# Fitting an antibody to a Cro/CI family regulator

The surface this antibody covers, on a Cro/CI family transcriptional regulator, has a hydrophobic patch where helices meet strands, a polar turn beside it, and charged residues around the rim.

Target sequence: MDRIPLSDFVSKNGQEETAALFGINQSAISKALSIGRKITVIVHSDGRIEAEEIKPFPSQVNKPREPV

Starting antibody Fv: VH: EVQLVQSGAEVKKPGSSVKVSCKASGYTFNFAVSHWVRQAPGQGLEWIGEIFEMLDKENYNQKFKDRATLTVDKSTSTAYMELSSLRSEDTAVYYCARFRYYRVTGEVEFIWGQGTLVTVSS VL: DIQMTQSPSSVSASVGDRVTITCKASQGINSDLAWYQQKPGKSPKLLIYAASNLQSGVPSRFSDSGSGTDFTLTISSLQPEDFATYFCQQLYSSSTTFGGGTKVEIK

The two are predicted to dock like this:
Amino acid sequence: MDRIPLSDFVSKNGQEETAALFGINQSAISKALSIGRKITVIVHSDGRIEAEEIKPFPSQVNKPREPV
Amino acid sequence: EVQLVQSGAEVKKPGSSVKVSCKASGYTFNFAVSHWVRQAPGQGLEWIGEIFEMLDKENYNQKFKDRATLTVDKSTSTAYMELSSLRSEDTAVYYCARFRYYRVTGEVEFIWGQGTLVTVSS
Amino acid sequence: DIQMTQSPSSVSASVGDRVTITCKASQGINSDLAWYQQKPGKSPKLLIYAASNLQSGVPSRFSDSGSGTDFTLTISSLQPEDFATYFCQQLYSSSTTFGGGTKVEIK
Repeated sequence: MDRIPLSDFVSKNGQEETAALFGINQSAISKALSIGRKITVIVHSDGRIEAEEIKPFPSQVNKPREPV
Repeated sequence: EVQLVQSGAEVKKPGSSVKVSCKASGYTFNFAVSHWVRQAPGQGLEWIGEIFEMLDKENYNQKFKDRATLTVDKSTSTAYMELSSLRSEDTAVYYCARFRYYRVTGEVEFIWGQGTLVTVSS
Repeated sequence: DIQMTQSPSSVSASVGDRVTITCKASQGINSDLAWYQQKPGKSPKLLIYAASNLQSGVPSRFSDSGSGTDFTLTISSLQPEDFATYFCQQLYSSSTTFGGGTKVEIK
């Protein structure tokens, strides 16, 4: 199992090709990259490809100051 | 429909190298894993290694790590396996196999080439 | 490496028989197992991928069961074209391995 950032995966394989792989529009790939979504492409040992996104838990609402 | 066509049979001397090719017809896009497997006469299947086209990453059976080299030429849809320092026990039929998972449909494509006989003799 | 122990090594059977082949992994592999058929002088042919996913064009008399470490390929009613050698393969680890094979031959 290999984990690679979406940006690196797109750089190797192309935006249009990556969008087709996931069954979505190229604009969705472009948007995700431009706004910095933390998306990881997962390549399984048999070659199956998935993606996941890491989001904060719990969601931050009204957080006044973050620790260092 | 994808077919894998391998290069022809080879006769090699001990200590030399062989490079077997495997051309995919009908291949229009990368996201496949190319495997190499051999079968000595009357024996079972032995995995040599794989190359992940989408990662430019190879994994080798430890037995072959120092002698095998797997490459892919995406422009010609051709995979290559090179085995160096040949010995008589390397005499086998060498197969390429291509795995691709179509995420949108859930279908699997796992096809094999016809095999390439490599004979190593003194 | 994950060892795949396949049994029996051979079986003699008649047309119409039910044939069962087992494959045991040395550790858990979830359902990441494939079954192949190989006829003499031919390359292997994929029958079942990821346990229980019958490939297109493969007859329904082929089925498998199991998960984790113990897997079974069943041919419910053996046909003349089914006399062949069958292999399992684990696809769980990056160092994939094959079972030793089971030769199904005419009784």

All structures and binding effects here are computed, not measured. Numbering is sequential along each chain and follows no antibody scheme. Each round mutates the parent, meaning the best design so far, and its mutations carry forward only where stated.

## Heavy-chain CDR1 and CDR2, with light-chain CDR3

Round 1. What would you expect heavy-chain leucine 55 to histidine, with light-chain serine 94 to valine, to do to binding?

Result: Weaken it, by prediction. Heavy-chain Leu55 rests against target Asp2, Ile4 and Val43, while light-chain Ser94 has no steady partner. The variant cannot be placed reliably. Polar histidine may suit that largely hydrophobic spot poorly, but the two mutations cannot be separated.

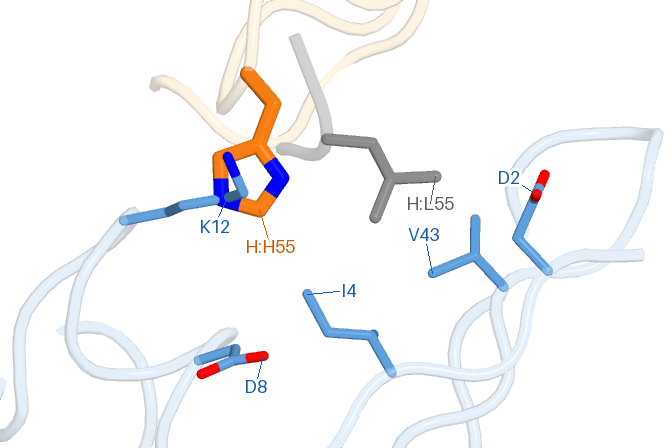
Heavy-chain leucine 55 to histidine is overlaid on the parent's pose, old side chain gray and new orange, with target residues including Asp2, Ile4 and Val43 in blue. Here and below, any dashes link polar atoms that lie close in one sampled model; the text counts only contacts that most of the models share.

Round 2. How would you characterise the outcome of heavy-chain leucine 55 to lysine with light-chain leucine 91 to phenylalanine?

Result: Greatly impaired predicted binding. No dependable complex emerges. Lysine would bring a charge to where leucine meets target Ile4 and Val43. Light-chain Leu91 hydrogen-bonds through its backbone to target Ser45, and a bulkier ring might displace that backbone. Either could be responsible.

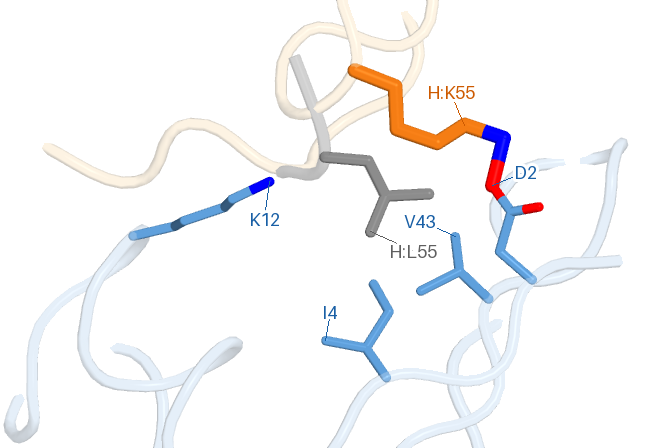
Heavy-chain leucine 55 to lysine appears with target Asp2, Ile4, Lys12 and Val43.

Round 3. Is heavy-chain phenylalanine 31 to tyrosine, with light-chain leucine 91 to tyrosine, a downgrade from the parent?

Result: Yes, a large predicted downgrade. Heavy-chain Phe31 nestles among target Phe9, Asn13, Glu17, Leu21 and Ile49, whereas the variant's placement is uncertain. Burying a new hydroxyl there could be costly, as could crowding the light-chain backbone bond to target Ser45.

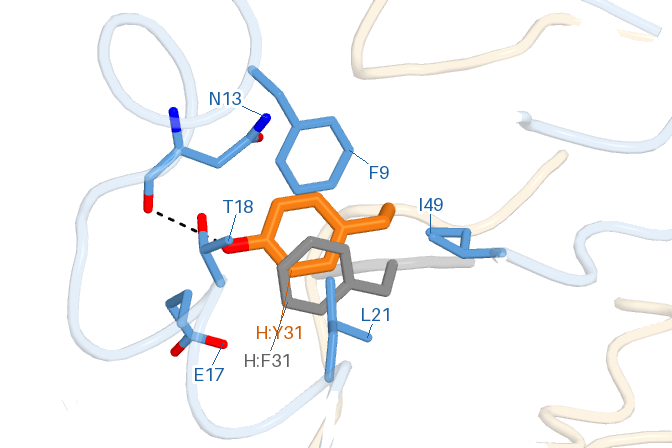
Heavy-chain phenylalanine 31 to tyrosine is shown with target residues including Phe9, Leu21 and Ile49.

Round 4. Which tag fits heavy-chain methionine 54 to tryptophan: better, worse or tie?

Result: Roughly a predicted tie, so methionine stays. Met54 lies against target Phe9, Val43 and Ile49, and its backbone hydrogen-bonds to target Asn13. Tryptophan only leans on Asn13. Neighbouring contacts rearrange: heavy-chain Phe52 trades target Ser45 for His44, and heavy-chain Asn59 gains a hydrogen bond to target Asp2. Such gains may offset the lost hydrophobic packing.

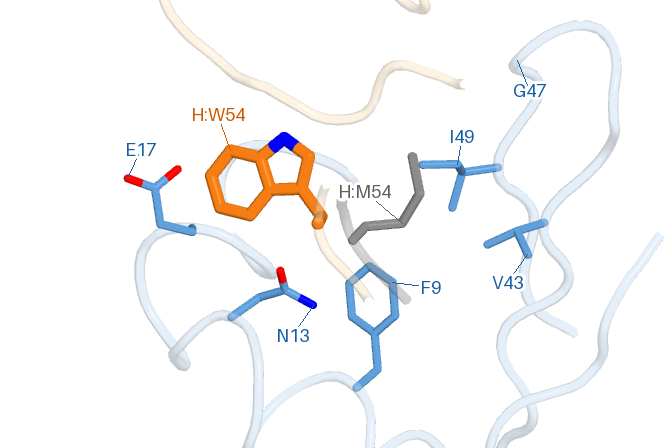
Heavy-chain methionine 54 to tryptophan appears with target residues including Phe9, Asn13, Val43 and Ile49.

Round 5. How would heavy-chain methionine 54 to proline change the interaction with the target?

Result: It is predicted to weaken it sharply. The variant finds no convincing position. Proline probably cannot match methionine's reach toward target Phe9, Val43 and Ile49, and its ring may distort the backbone that bonds to target Asn13.

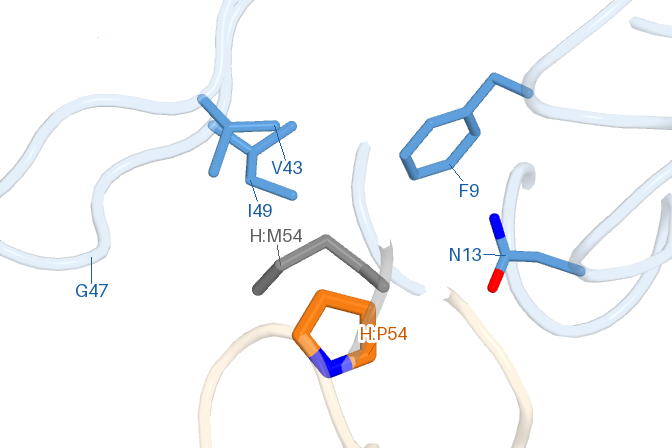
Heavy-chain methionine 54 to proline is drawn with target residues including Phe9, Val43 and Ile49.

Round 6. What, if anything, would you expect heavy-chain valine 33 to threonine to do to binding?

Result: Weaken it greatly, by prediction. Val33 only grazes target Asp46 and Gly47, yet the variant has no trustworthy pose. Such light contacts do not explain the loss. Since threonine has nearly valine's shape, the position may need to be nonpolar.

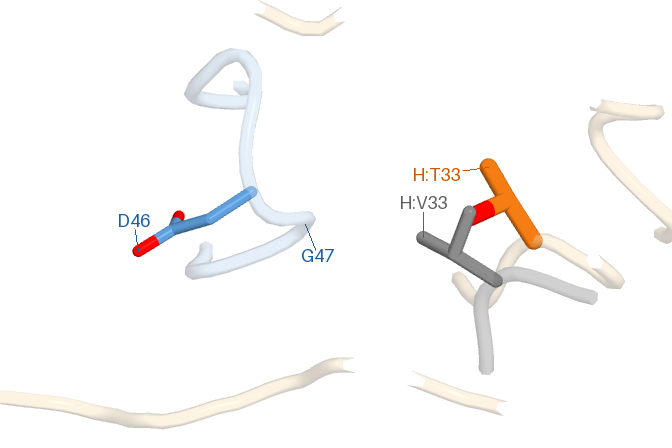
Heavy-chain valine 33 to threonine is overlaid on the parent's pose beside target Asp46 and Gly47.

## The CDR3 loops and heavy-chain CDR2

Round 7. How would you characterise heavy-chain methionine 54 to isoleucine together with heavy-chain arginine 103 to proline?

Result: Impaired predicted binding. Ile54 still meets target Phe9, Val43 and Ile49 but lacks the backbone bond to Asn13. Arg103 touches target Phe22 and hydrogen-bonds to the backbone of Ile49, whereas Pro103 gives up that bond and covers Leu21 and Phe22. Either missing bond might matter, and this pair alone cannot say which.

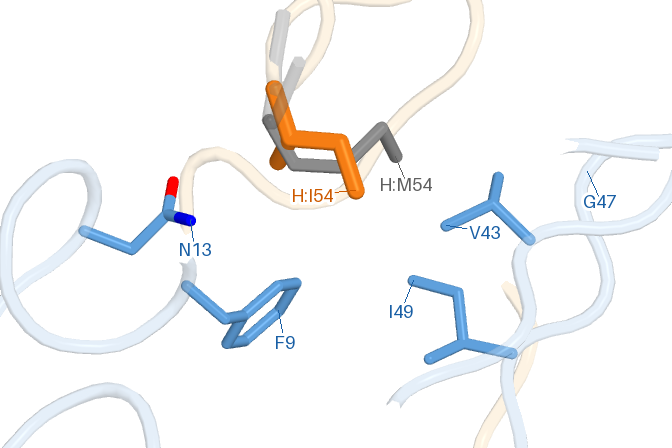
Heavy-chain methionine 54 to isoleucine appears with target residues including Phe9, Asn13 and Val43.

Round 8. Should heavy-chain glutamate 53 to aspartate, with heavy-chain arginine 103 to valine, be considered a downgrade?

Result: No, a predicted upgrade, and both mutations enter the parent. Val103 replaces arginine's hydrogen bond with packing across target Leu21, Phe22 and Ile49, and heavy-chain Tyr101 now reaches Ile49 too. Asp53 just brushes target Asn13, where Glu53 has no steady contact. A compact nonpolar residue on a hydrophobic patch is a plausible explanation, though neither mutation is tested alone.

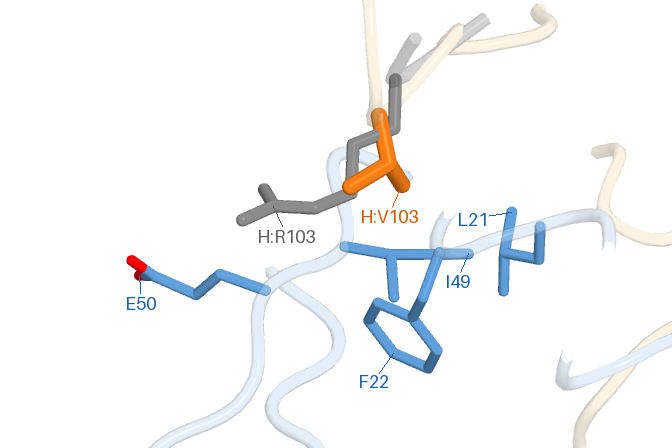
Heavy-chain arginine 103 to valine is shown with target Leu21, Phe22, Ile49 and Glu50.

Round 9. Better, worse or tie: where does light-chain serine 93 to isoleucine fall?

Result: Far worse, as computed. Ser93 has no consistent contact with the target and the variant cannot be positioned with confidence, so contacts offer no explanation. Branched isoleucine might disturb neighbouring light-chain Leu91 and Tyr92, whose backbones bond to target Ser45.

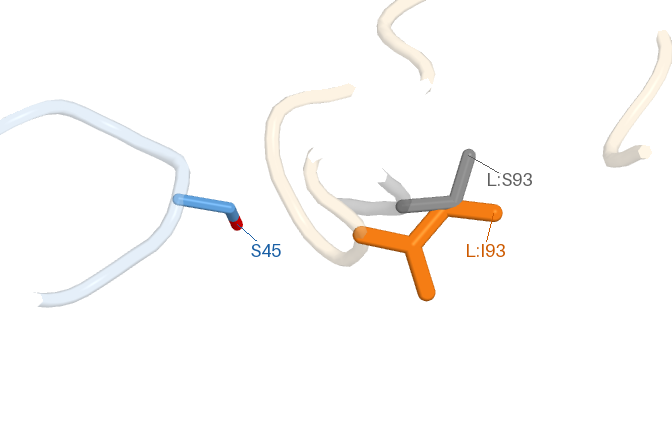
Light-chain serine 93 to isoleucine is drawn with target Ser45.

Round 10. How would heavy-chain valine 103 to proline change the interaction?

Result: It is predicted to strengthen it, and Pro103 joins the parent. Proline keeps valine's contacts with target Leu21, Phe22 and Ile49, while heavy-chain Val104 newly settles against Phe22. The ring may hold the loop in a shape that suits this patch. That casts suspicion on Ile54 in round 7, although heavy-chain position 53 also differs there.

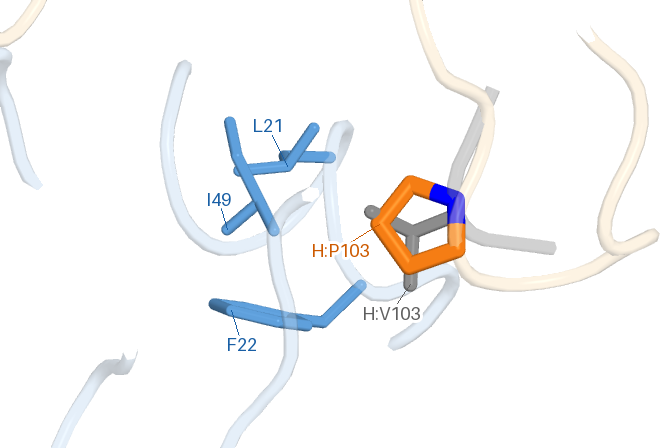
Heavy-chain valine 103 to proline appears with target Leu21, Phe22 and Ile49.

## Around target Phe9 and Ser45

Round 11. What would you expect heavy-chain methionine 54 to threonine to do to binding?

Result: Weaken it severely, by prediction. No reliable arrangement emerges. Short, polar threonine probably cannot fill the space methionine occupies among target Phe9, Val43 and Ile49.

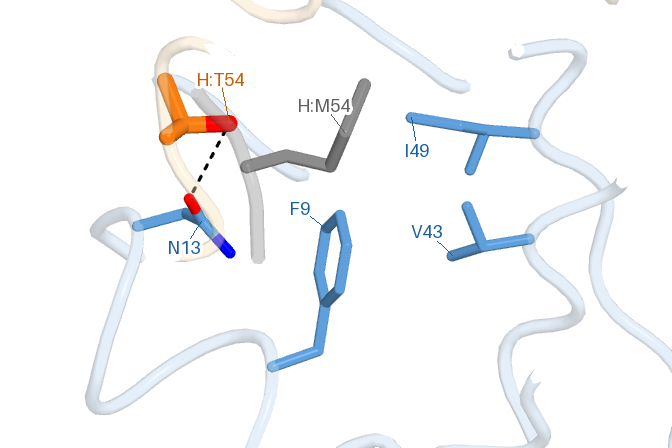
Heavy-chain methionine 54 to threonine is shown with target Phe9, Asn13, Val43 and Ile49.

Round 12. How would you characterise the outcome of light-chain serine 93 to histidine?

Result: Essentially unchanged predicted binding, and serine stays. In this parent Ser93 skims target Ser45, while histidine makes no lasting contact. Since a large residue is tolerated, isoleucine's trouble in round 9 more likely reflects branching or hydrophobicity than size.

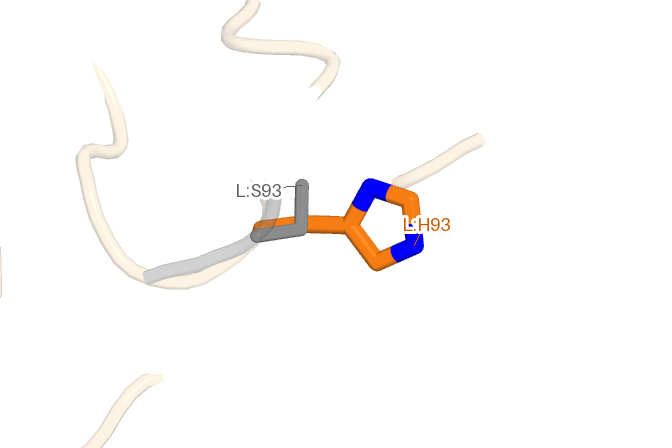
Light-chain serine 93 to histidine is shown with no target residue close enough to draw.

Round 13. Is heavy-chain phenylalanine 31 to aspartate a downgrade from the parent?

Result: Yes, a steep predicted downgrade. The variant has no well-defined pose. Aspartate removes the ring lying against target Phe9, Leu21 and Ile49 and would put a negative charge near target Glu17. Both effects are likely to be unfavourable.

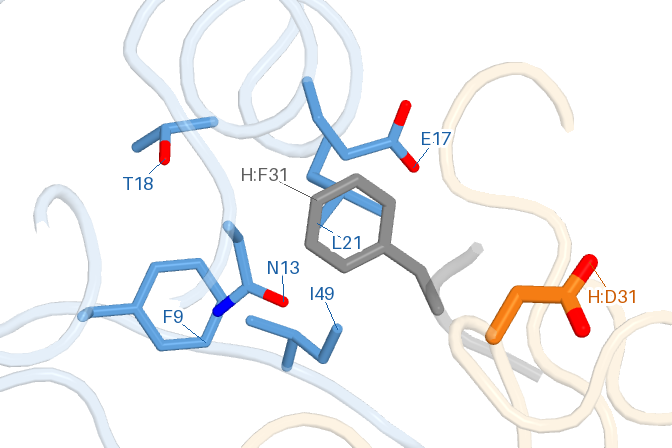
Heavy-chain phenylalanine 31 to aspartate appears with target residues including Phe9, Glu17, Leu21 and Ile49.

Round 14. Which tag fits heavy-chain methionine 54 to isoleucine with heavy-chain phenylalanine 99 to asparagine: better, worse or tie?

Result: Much worse, as modelled. Phe99 spans target Asp46, Gly47 and Arg48, but Asn99 reaches only Gly47. Ile54 keeps target Phe9 and Val43 while losing Ile49 and the bond to Asn13. The antibody shifts, gaining hydrogen bonds to target Ser45 as heavy-chain Phe31 leaves target Phe9, Asn13 and Glu17. The new bonds apparently cannot repay the lost packing, though each mutation's share is unknown.

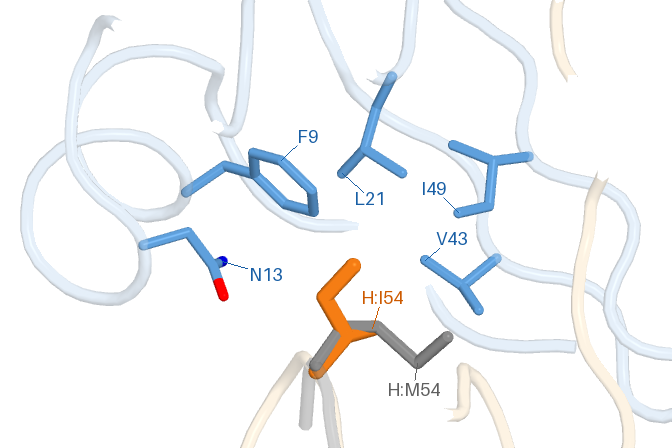
Heavy-chain methionine 54 to isoleucine is drawn with target Phe9, Asn13, Leu21, Val43 and Ile49.

## The target's turn, from His44 to Ile49

Round 15. How would heavy-chain tyrosine 101 to leucine change the interaction?

Result: It is predicted to weaken it greatly. Tyr101 lies along target Arg48 and Ile49, and with leucine the complex becomes uncertain. A broad aromatic face suits packing against arginine, so hydrophobicity alone may be insufficient here.

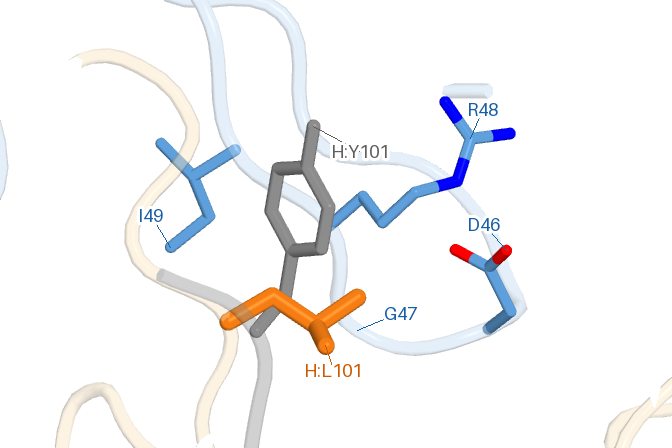
Heavy-chain tyrosine 101 to leucine appears with target Asp46, Gly47, Arg48 and Ile49.

Round 16. What would you expect light-chain aspartate 32 to tyrosine to do to binding?

Result: Strengthen it, by prediction, and Tyr32 passes into the parent. Asp32 sits near the like charge of target Asp46, and the salt bridge it makes with target Arg48 in the starting design is already absent. Tyrosine rests against target His44 and Asp46 and hydrogen-bonds to His44. Replacing repulsion with packing seems to outweigh a lost hydrogen bond between light-chain Tyr49 and target Asp46.

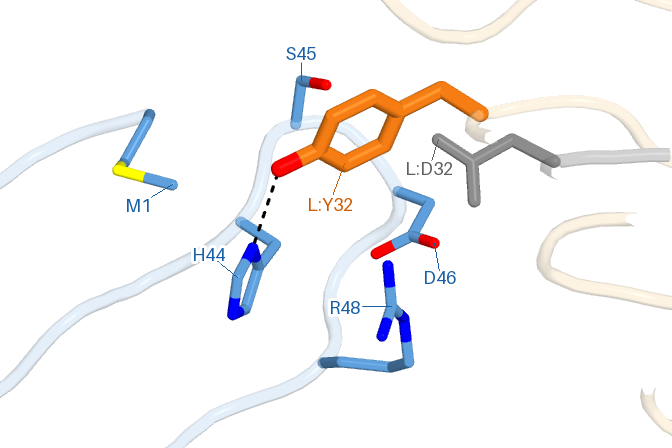
Light-chain aspartate 32 to tyrosine is shown with target residues including His44, Asp46 and Arg48.

Round 17. How would you characterise heavy-chain phenylalanine 99 to aspartate with heavy-chain proline 103 to methionine?

Result: Severely impaired predicted binding. The variant cannot be placed with any certainty. Aspartate would replace the ring covering target Asp46, Gly47 and Arg48 with a charge that may repel Asp46. Methionine might loosen the loop where Pro103 meets target Leu21 and Phe22. Their separate effects are unresolved.

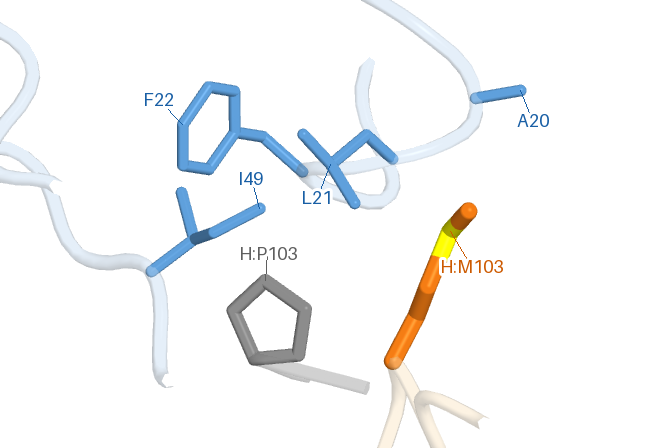
Heavy-chain proline 103 to methionine is overlaid on the parent's pose with target Ala20, Leu21, Phe22 and Ile49.

## The whole interface

The best design of the series is the round 16 variant, which has a confidently modelled interface and is predicted to bind far better than the start. It carries heavy-chain Asp53 and Pro103 and light-chain Tyr32.

Final sequence: VH: EVQLVQSGAEVKKPGSSVKVSCKASGYTFNFAVSHWVRQAPGQGLEWIGEIFDMLDKENYNQKFKDRATLTVDKSTSTAYMELSSLRSEDTAVYYCARFRYYPVTGEVEFIWGQGTLVTVSS VL: DIQMTQSPSSVSASVGDRVTITCKASQGINSYLAWYQQKPGKSPKLLIYAASNLQSGVPSRFSDSGSGTDFTLTISSLQPEDFATYFCQQLYSSSTTFGGGTKVEIK

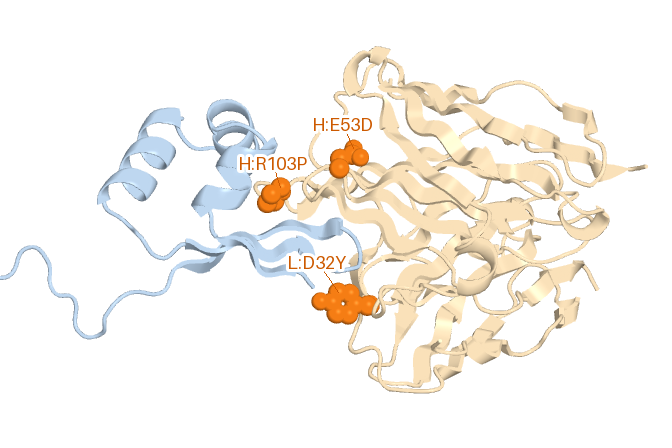
The final complex shows the target in pale blue and the antibody in pale orange, with side chains that differ from the start as orange spheres.

The predictions favour nonpolar cover for the target's hydrophobic patch: heavy-chain Phe31 against target Phe9, Leu21 and Ile49, and heavy-chain Met54 reaching target Phe9, Val43 and Ile49 while its backbone bonds to Asn13. Only tryptophan keeps pace with that methionine among the replacements tried. Over target Leu21 and Phe22, they favour a compact nonpolar residue at heavy-chain 103, with proline ahead of valine.

Around the turn they favour aromatics, with heavy-chain Tyr101 on target Arg48 and light-chain Tyr32 on target His44 and Asp46. Heavy-chain Phe99 over the turn, heavy-chain Leu55 on target Ile4 and Val43, and light-chain Leu91 at target Ser45 also look worth keeping, though that evidence comes from paired mutations.

The predictions argue against acidic side chains near target Glu17 or Asp46, and against proline or threonine at heavy-chain 54. They also disfavour threonine at heavy-chain 33 and isoleucine at light-chain 93, so a position with little target contact is not necessarily free to change.